An arginine at the end of a helix, held by both a side chain and the backbone of the starting nanobody, marks this largely helical site on a lipoprotein from Paracoccaceae. All structures here are predictions, and each effect comes from comparing computed interfaces rather than from measurement.

Target: MPRNITLALLPVLALAACGTPQEQCISRNTSEYRVVSNLLAEVEGNLARGYAWEEREVTRTEWDDCRAVVRNRKGEPVMVSRPCLRNVADTQRYRVPIDPAAEARKRDNLIARRAALAPTANAAIAACKTAYPETKK

Starting nanobody: QVQLVESGGGLVRTGGSLRLSCAASGSTSILFLMKWYRQAPGLQREWIATILIDGGTDYASSVEGRFTGSRENEETVYLYLNNLEPEDTAVYYCEVTEALTGSTYWGQGTQVTVSS

A model of the two together, with the target as the first chain:
Amino acid sequence: MPRNITLALLPVLALAACGTPQEQCISRNTSEYRVVSNLLAEVEGNLARGYAWEEREVTRTEWDDCRAVVRNRKGEPVMVSRPCLRNVADTQRYRVPIDPAAEARKRDNLIARRAALAPTANAAIAACKTAYPETKK
Amino acid sequence: QVQLVESGGGLVRTGGSLRLSCAASGSTSILFLMKWYRQAPGLQREWIATILIDGGTDYASSVEGRFTGSRENEETVYLYLNNLEPEDTAVYYCEVTEALTGSTYWGQGTQVTVSS
Repeated sequence: MPRNITLALLPVLALAACGTPQEQCISRNTSEYRVVSNLLAEVEGNLARGYAWEEREVTRTEWDDCRAVVRNRKGEPVMVSRPCLRNVADTQRYRVPIDPAAEARKRDNLIARRAALAPTANAAIAACKTAYPETKK
Repeated sequence: QVQLVESGGGLVRTGGSLRLSCAASGSTSILFLMKWYRQAPGLQREWIATILIDGGTDYASSVEGRFTGSRENEETVYLYLNNLEPEDTAVYYCEVTEALTGSTYWGQGTQVTVSS
């Protein structure tokens, strides 16, 4: 059986400067709590469904319009479109089995880790709110 | 104490759409994990969607592709119900988990009824 790889975390793209200064401060200073929380939600989803998701890279062949330079009746080069085959990278998502006992242990461990992170995350939120107060509309 | 208000339920025809909302108040934390459940008459409560802190989503297989969750802000999420069928008739509940305590809170629910 293929190995279960359902815990692939989304890459943390640098979230360009979206949000208020307070929100940016909170985002920077709660990242581990947010990662653990999102992973716990994934594991809970797997337990509720009874399976997990994996992704694989696949290649598809598609018809496309390709440009070619041909000569017109005057001998001048012109661009024309003609059909061609192109390989396109794609992502396929598929179901994989889980071991429910192992998944439940992951859930329990993540619950405990989230609880351990919570005081630090809340202190960071309070500090960010003091440093960057928001004005309500 | 965190208070939850679900809204947006109603009566629609098969194939119709609704938008549910869930608003949490009474906490200054922005680290709410929000989930949607539903309970049809005579059945157990069924998890249907999770809206992550950063707005990512996960769905039960029964609603995948038809329901879409989104987060408007740290305190408000939506659930868009599309292509509704009579078996989607249920009371829809929001659950929130508060960061500091890990405590969960439930709303009173909003009724969705899908007619043939």

Residues are numbered sequentially along each chain, not by an antibody scheme, and every swap is in the binder. The arginine is target R49. Each mutant is made from, and compared with, the working design, the best one up to that point.

D54→G removes a CDR2 aspartate that forms a salt bridge with target R34. The modelled interaction gets stronger, and the mutant becomes the working design. G54 has no steady partner, while binder S61 now rests against target Y51. The contacts do little to explain the gain; glycine may let the CDR2 turn relax enough to outweigh the lost charge pair.

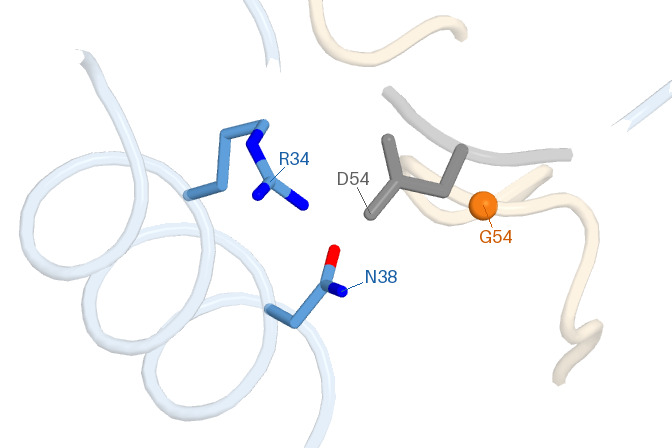
D54→G near target R34 and N38, with the old side chain in gray, the new one in orange and target residues in blue. Throughout, dashed lines are the polar contacts of just the one model drawn; a bond that most other predictions lack is treated as absent in the text.

In CDR1, L33→I changes a leucine lying against target S37 and A41. This strengthens the modelled interaction, and the swap is kept. I33 touches target N38 and A41, and binder L52 gains contact with target E42. Branching closer to the backbone probably fits this stretch of helix more snugly.

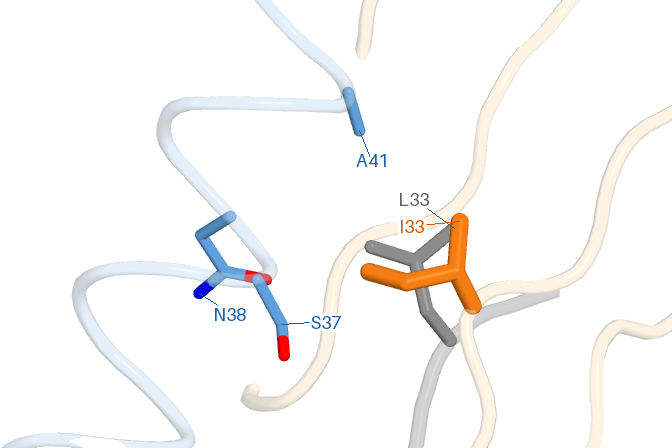
L33→I beside target S37, N38 and A41.

K35→S shortens the lysine that pairs with target E44. The modelled interaction becomes much weaker, and no reliable pose emerges. Serine has neither the reach nor the charge for a salt bridge, which suggests that this pair anchors the binder.

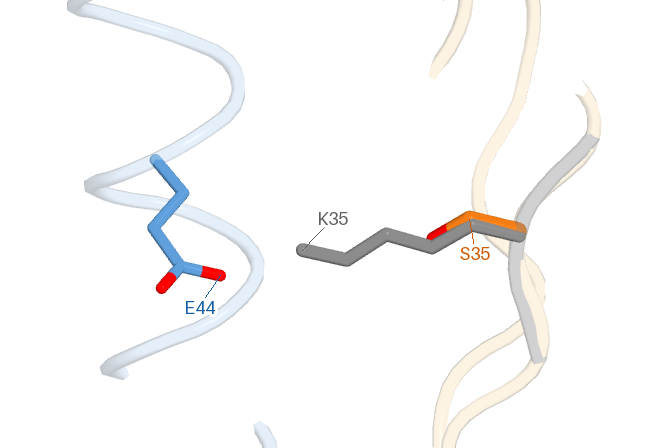
K35→S with target E44, the mutant laid onto the earlier design's pose.

Y59→W enlarges a CDR2 residue whose backbone hydrogen-bonds to target R49. A large weakening of the modelled interaction follows. The hydrogen bond survives, but binder I33 loses target N38 and binder L52 loses target E42. The bulkier ring may disturb the binder's own packing and so unseat these residues.

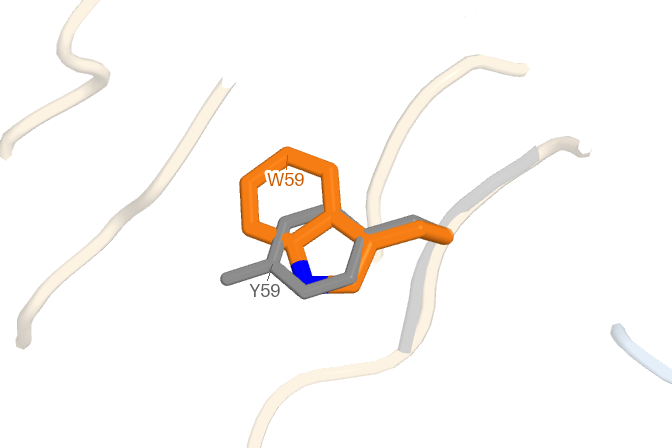
Y59→W, with no target residue close enough to be drawn.

T28→I + I53→P + S103→R alters all three CDRs. The T28 backbone hydrogen-bonds to target K129, I53 leans on target R34 and bonds through its backbone to target N38, and S103 has no steady partner. The modelled interaction is far weaker. I28 and R103 make no lasting contact, and P53 only grazes N38. Binder I33 slips from target N38 and A41 to S37, binder L52 leaves target E42, and binder E74 nears the like-charged target E23. Proline is a plausible cause, though this mutant cannot separate the swaps.

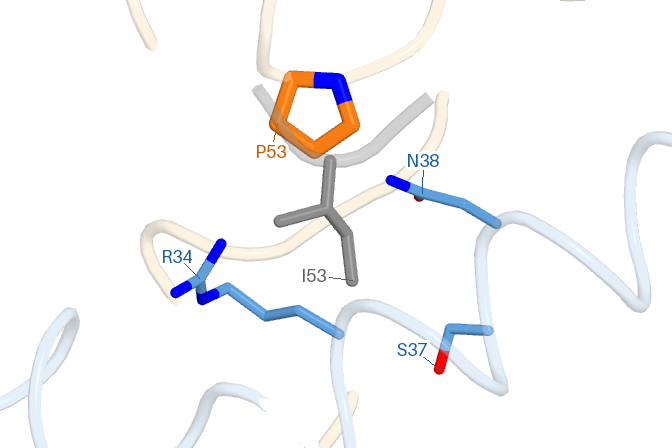
I53→P with target R34, S37 and N38.

D58→S + A99→V + L100→P replaces the salt-bridge partner of target R49 and two CDR3 residues. A99 touches target Y33 and bonds to it through the backbone, and L100 sits against target A121, N122 and I125. The modelled interaction weakens sharply. The binder adopts a different pose, with S58 unpartnered, V99 on target T30 and I125, and P100 on target I26, S27 and R34. The lost charge pair, a reshaped CDR3 or both could be responsible.

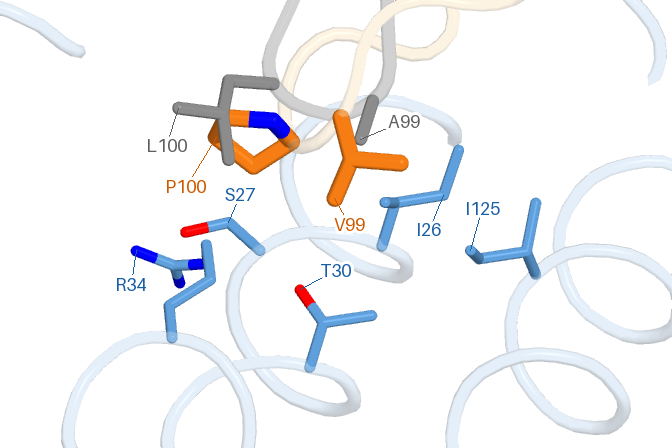
L100→P and A99→V with target I26, S27, T30, R34 and I125, the old binder laid onto the new pose.

I30→G strips away a CDR1 side chain that touches target I26. The modelled interaction is essentially unchanged, and the working design stays. G30 has no steady contact, but binder L31 now reaches I26, and the backbone of binder L100 bonds to target N122. The neighbouring leucine seems able to cover for the missing side chain.

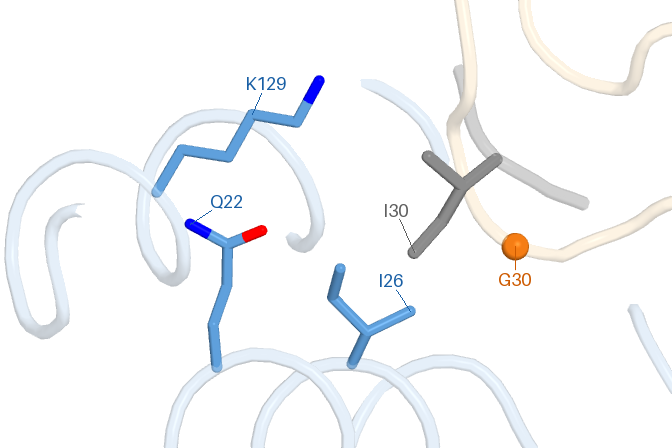
I30→G near target Q22, I26 and K129.

I53→P, now alone, replaces the isoleucine that meets target R34 and hydrogen-bonds to target N38. The modelled interaction gets much weaker, with no dependable placement of the binder. Proline lacks an amide hydrogen and restricts the backbone, so it probably disrupts the bond to N38 and the shape of the loop. This swap could by itself account for the earlier triple mutant that contained it.

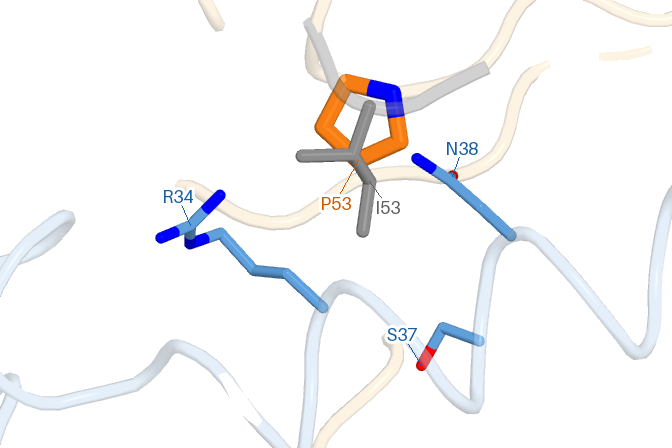
I53→P with target R34, S37 and N38, the mutant laid onto the earlier design's pose.

Y59→I puts a branched aliphatic side chain where the backbone bonds to target R49. Here the modelled interaction is greatly weakened, and the prediction settles on no convincing pose. Since tyrosine's contact runs through the main chain, its ring may serve to support the binder's local structure in a way isoleucine cannot.

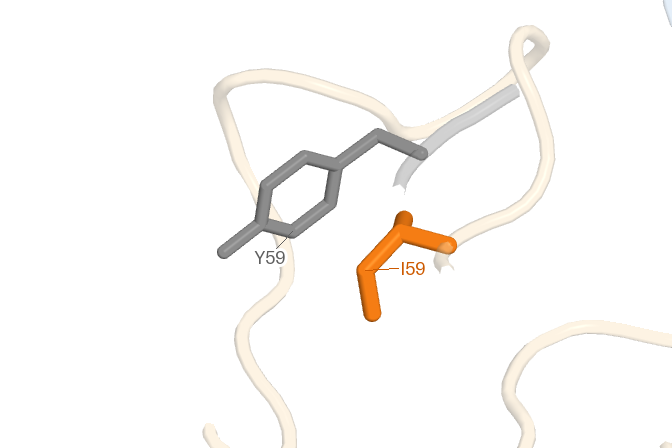
Y59→I, with no target residue near enough to show.

S29→N + L52→V + I53→L combines three conservative swaps. S29 only brushes target I125 and K129, L52 lies against target N38 and E42, and I53 engages target R34 and N38. The result is a much weaker modelled interaction, without a trustworthy pose. CDR2 may need closely matched shapes around N38, but no single swap can be blamed.

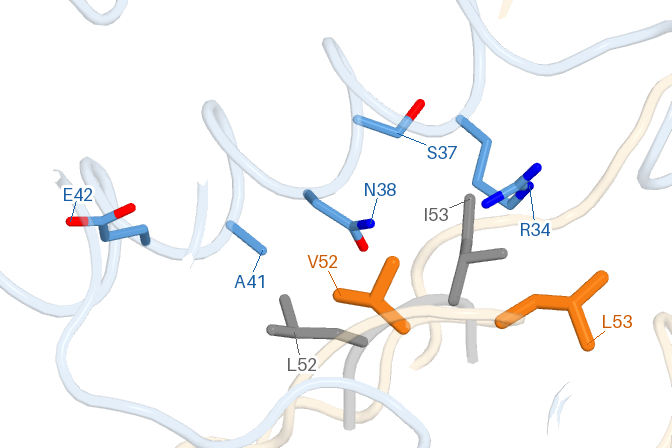
L52→V and I53→L with target R34, S37, N38, A41 and E42.

L100→A trims the CDR3 leucine that covers target A121, N122 and I125. The modelled interaction holds about level, and the swap is not kept. A100 bonds to N122 through its backbone, binder I33 adds target S37, and binder A99 loses its hydrogen bond to target Y33. The leucine's bulk appears dispensable, perhaps because the new contacts compensate.

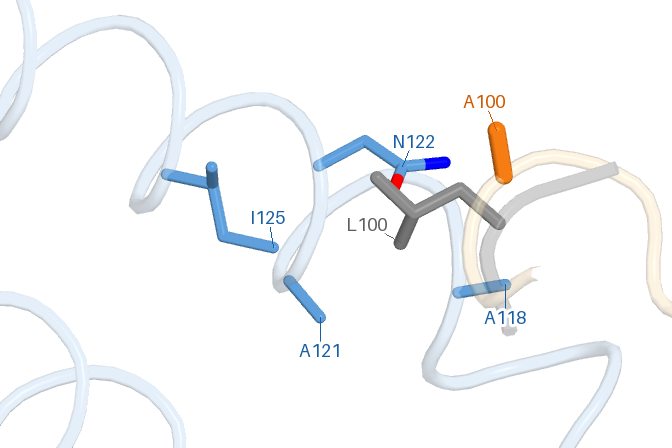
L100→A with target A118, A121, N122 and I125.

Y59→F removes only the hydroxyl from the residue whose backbone holds target R49. Little changes in the modelled interaction, so the working design keeps tyrosine. The bond to R49 persists and binder I33 gains target S37, while binder L52 loses target E42 and binder A99 its bond to target Y33. Taken with the tryptophan and isoleucine results, this suggests that a single aromatic ring matters here and the hydroxyl does not.

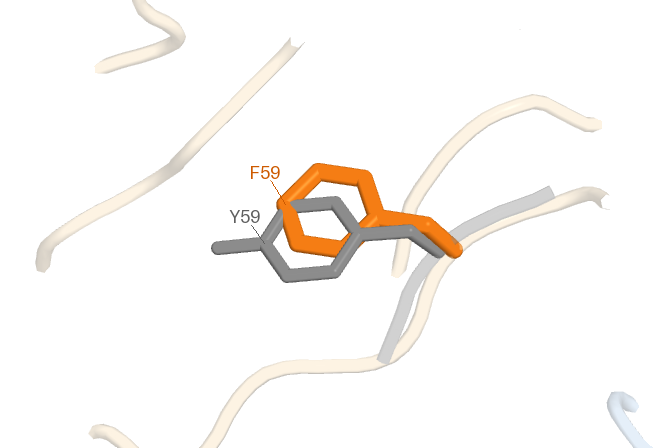
Y59→F, with no target residue within drawing range.

T28→I + I30→G + Y59→T changes the residues that meet target K129, I26 and R49, respectively. The modelled interaction comes out far weaker. I28 and T59 hardly reach their former partners, and G30 has none. Because I30→G was tolerated alone, suspicion falls on the other swaps, and losing the ring at 59 would fit the earlier pattern.

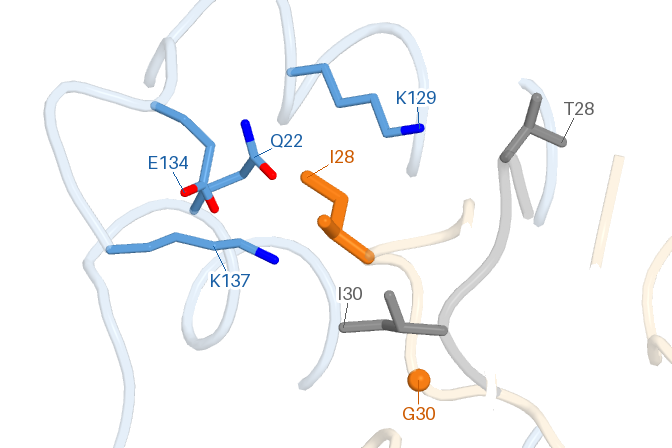
T28→I and I30→G with target Q22, K129, E134 and K137, the old binder laid onto the new pose.

D58→G deletes the carboxylate paired with target R49. This weakens the modelled interaction severely and leaves the pose unresolved. The salt bridge is likely a second anchor, although glycine's flexibility may add to the damage. Unlike the aspartate at 54, this one seems hard to spare.

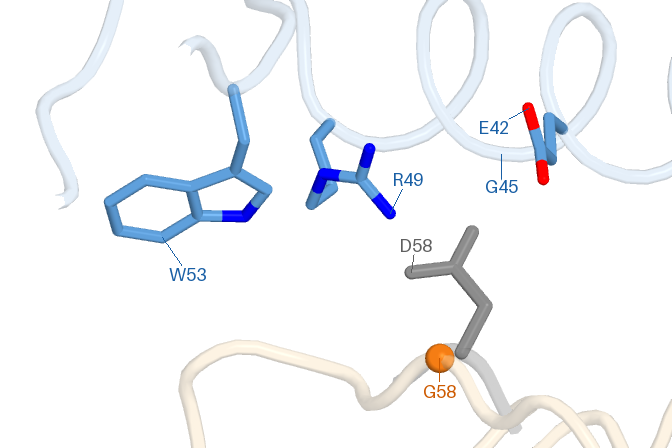
D58→G with target E42, G45, R49 and W53.

L52→F + T97→E + L100→I changes the CDR2 leucine on target N38 and E42, a CDR3 threonine that just reaches target R114, and the leucine on target A121, N122 and I125. The modelled interaction grows stronger, and all three swaps enter the working design. F52 spreads over target N38, A41 and E42, E97 forms a salt bridge with R114, and I100 retains only N122. The broader ring and the new charge pair are both plausible contributors, but none of these swaps is tested alone.

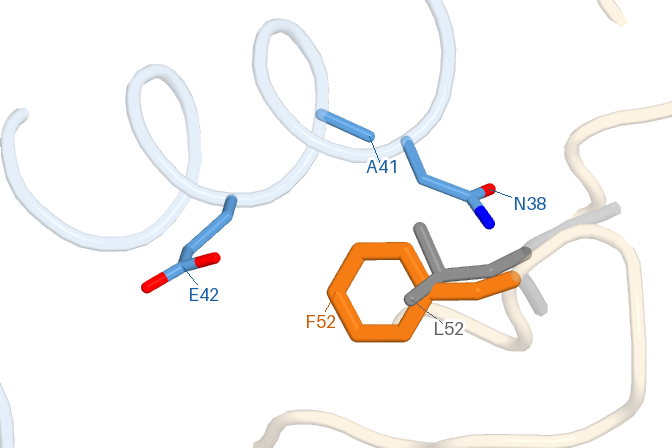
L52→F with target N38, A41 and E42.

I33→Y introduces a large ring where isoleucine nestles against target S37, N38 and A41. The modelled interaction turns much weaker. Y33 of the binder keeps S37 and A41 and hydrogen-bonds to target R114, but N38 is lost, and binder L31 no longer touches target R34. Tyrosine is probably too large for this spot, and its new bond does not make up for the poorer fit.

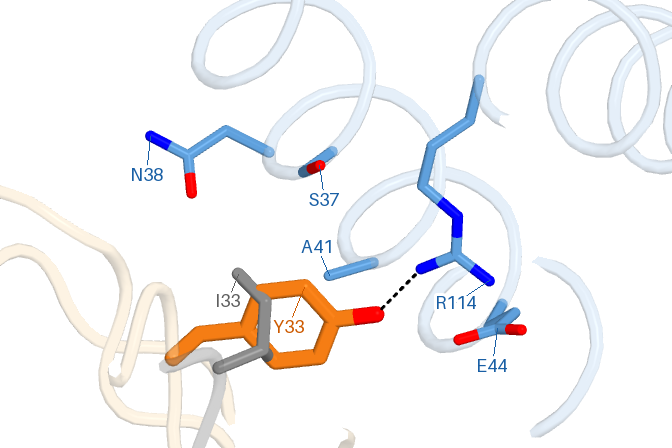
I33→Y with target S37, N38, A41, E44 and R114.

T28→W + I53→Q + Y59→D replaces a threonine now only skimming target K129, the isoleucine at target R34 and N38, and the tyrosine bonded to target R49. Strength falls steeply in the modelled interaction, and the pose shifts. W28 has no steady partner, Q53 only grazes R34, and D59 lightly touches target R49 and R93. Binder L31 leaves target T30, Y33 and R34, binder F32 moves onto the latter two, and binder E64 bonds to target Y51. Polar residues at 53 and 59 may undermine CDR2, though their effects cannot be separated from that of W28.

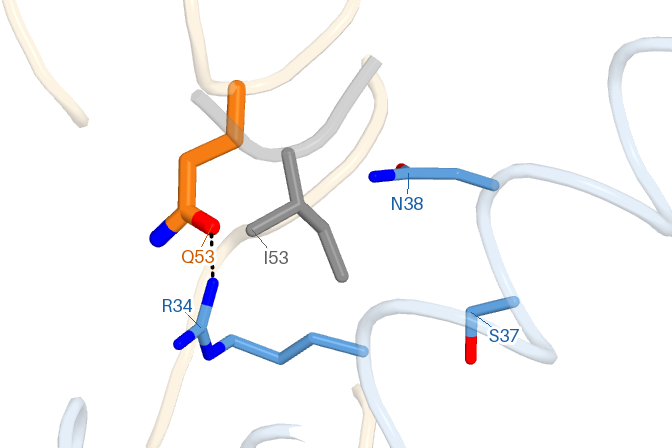
I53→Q with target R34, S37 and N38.

The best design overall carries L33→I + L52→F + D54→G + T97→E + L100→I. Its interface is confidently predicted, and its modelled interaction is far stronger than that of the starting nanobody.

Final nanobody: QVQLVESGGGLVRTGGSLRLSCAASGSTSILFIMKWYRQAPGLQREWIATIFIGGGTDYASSVEGRFTGSRENEETVYLYLNNLEPEDTAVYYCEVEEAITGSTYWGQGTQVTVSS

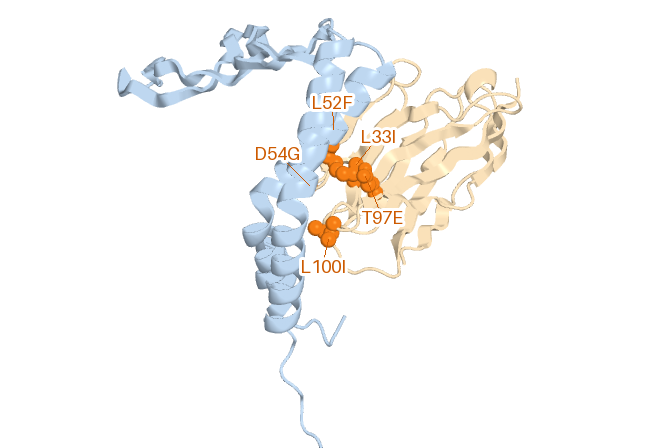
The final complex, with the target in pale blue, the binder in pale orange and side chains that differ from the start as orange spheres.

For this target, the predictions favor nonpolar side chains along the helix from R34 to A48, flanked by complementary charges. Binder K35 should face target E44, and binder D58 target R49. The best design also pairs binder E64 with target R93 and binder E97 with target R114, though neither pair is tested in isolation. Along the helix, the favored binder residues are a compact isoleucine at 33, leucine or phenylalanine at 52, and isoleucine at 53 with its backbone free to bond to target N38. Binder L31 and W47, never varied, cover the two ends. Position 59 prefers tyrosine or phenylalanine, position 54 does better with glycine than aspartate, and positions 30 and 100 each tolerate a small residue. The predictions argue against removing the charge at 35 or 58, proline at 53, tyrosine at 33, and either a larger ring or no ring at 59.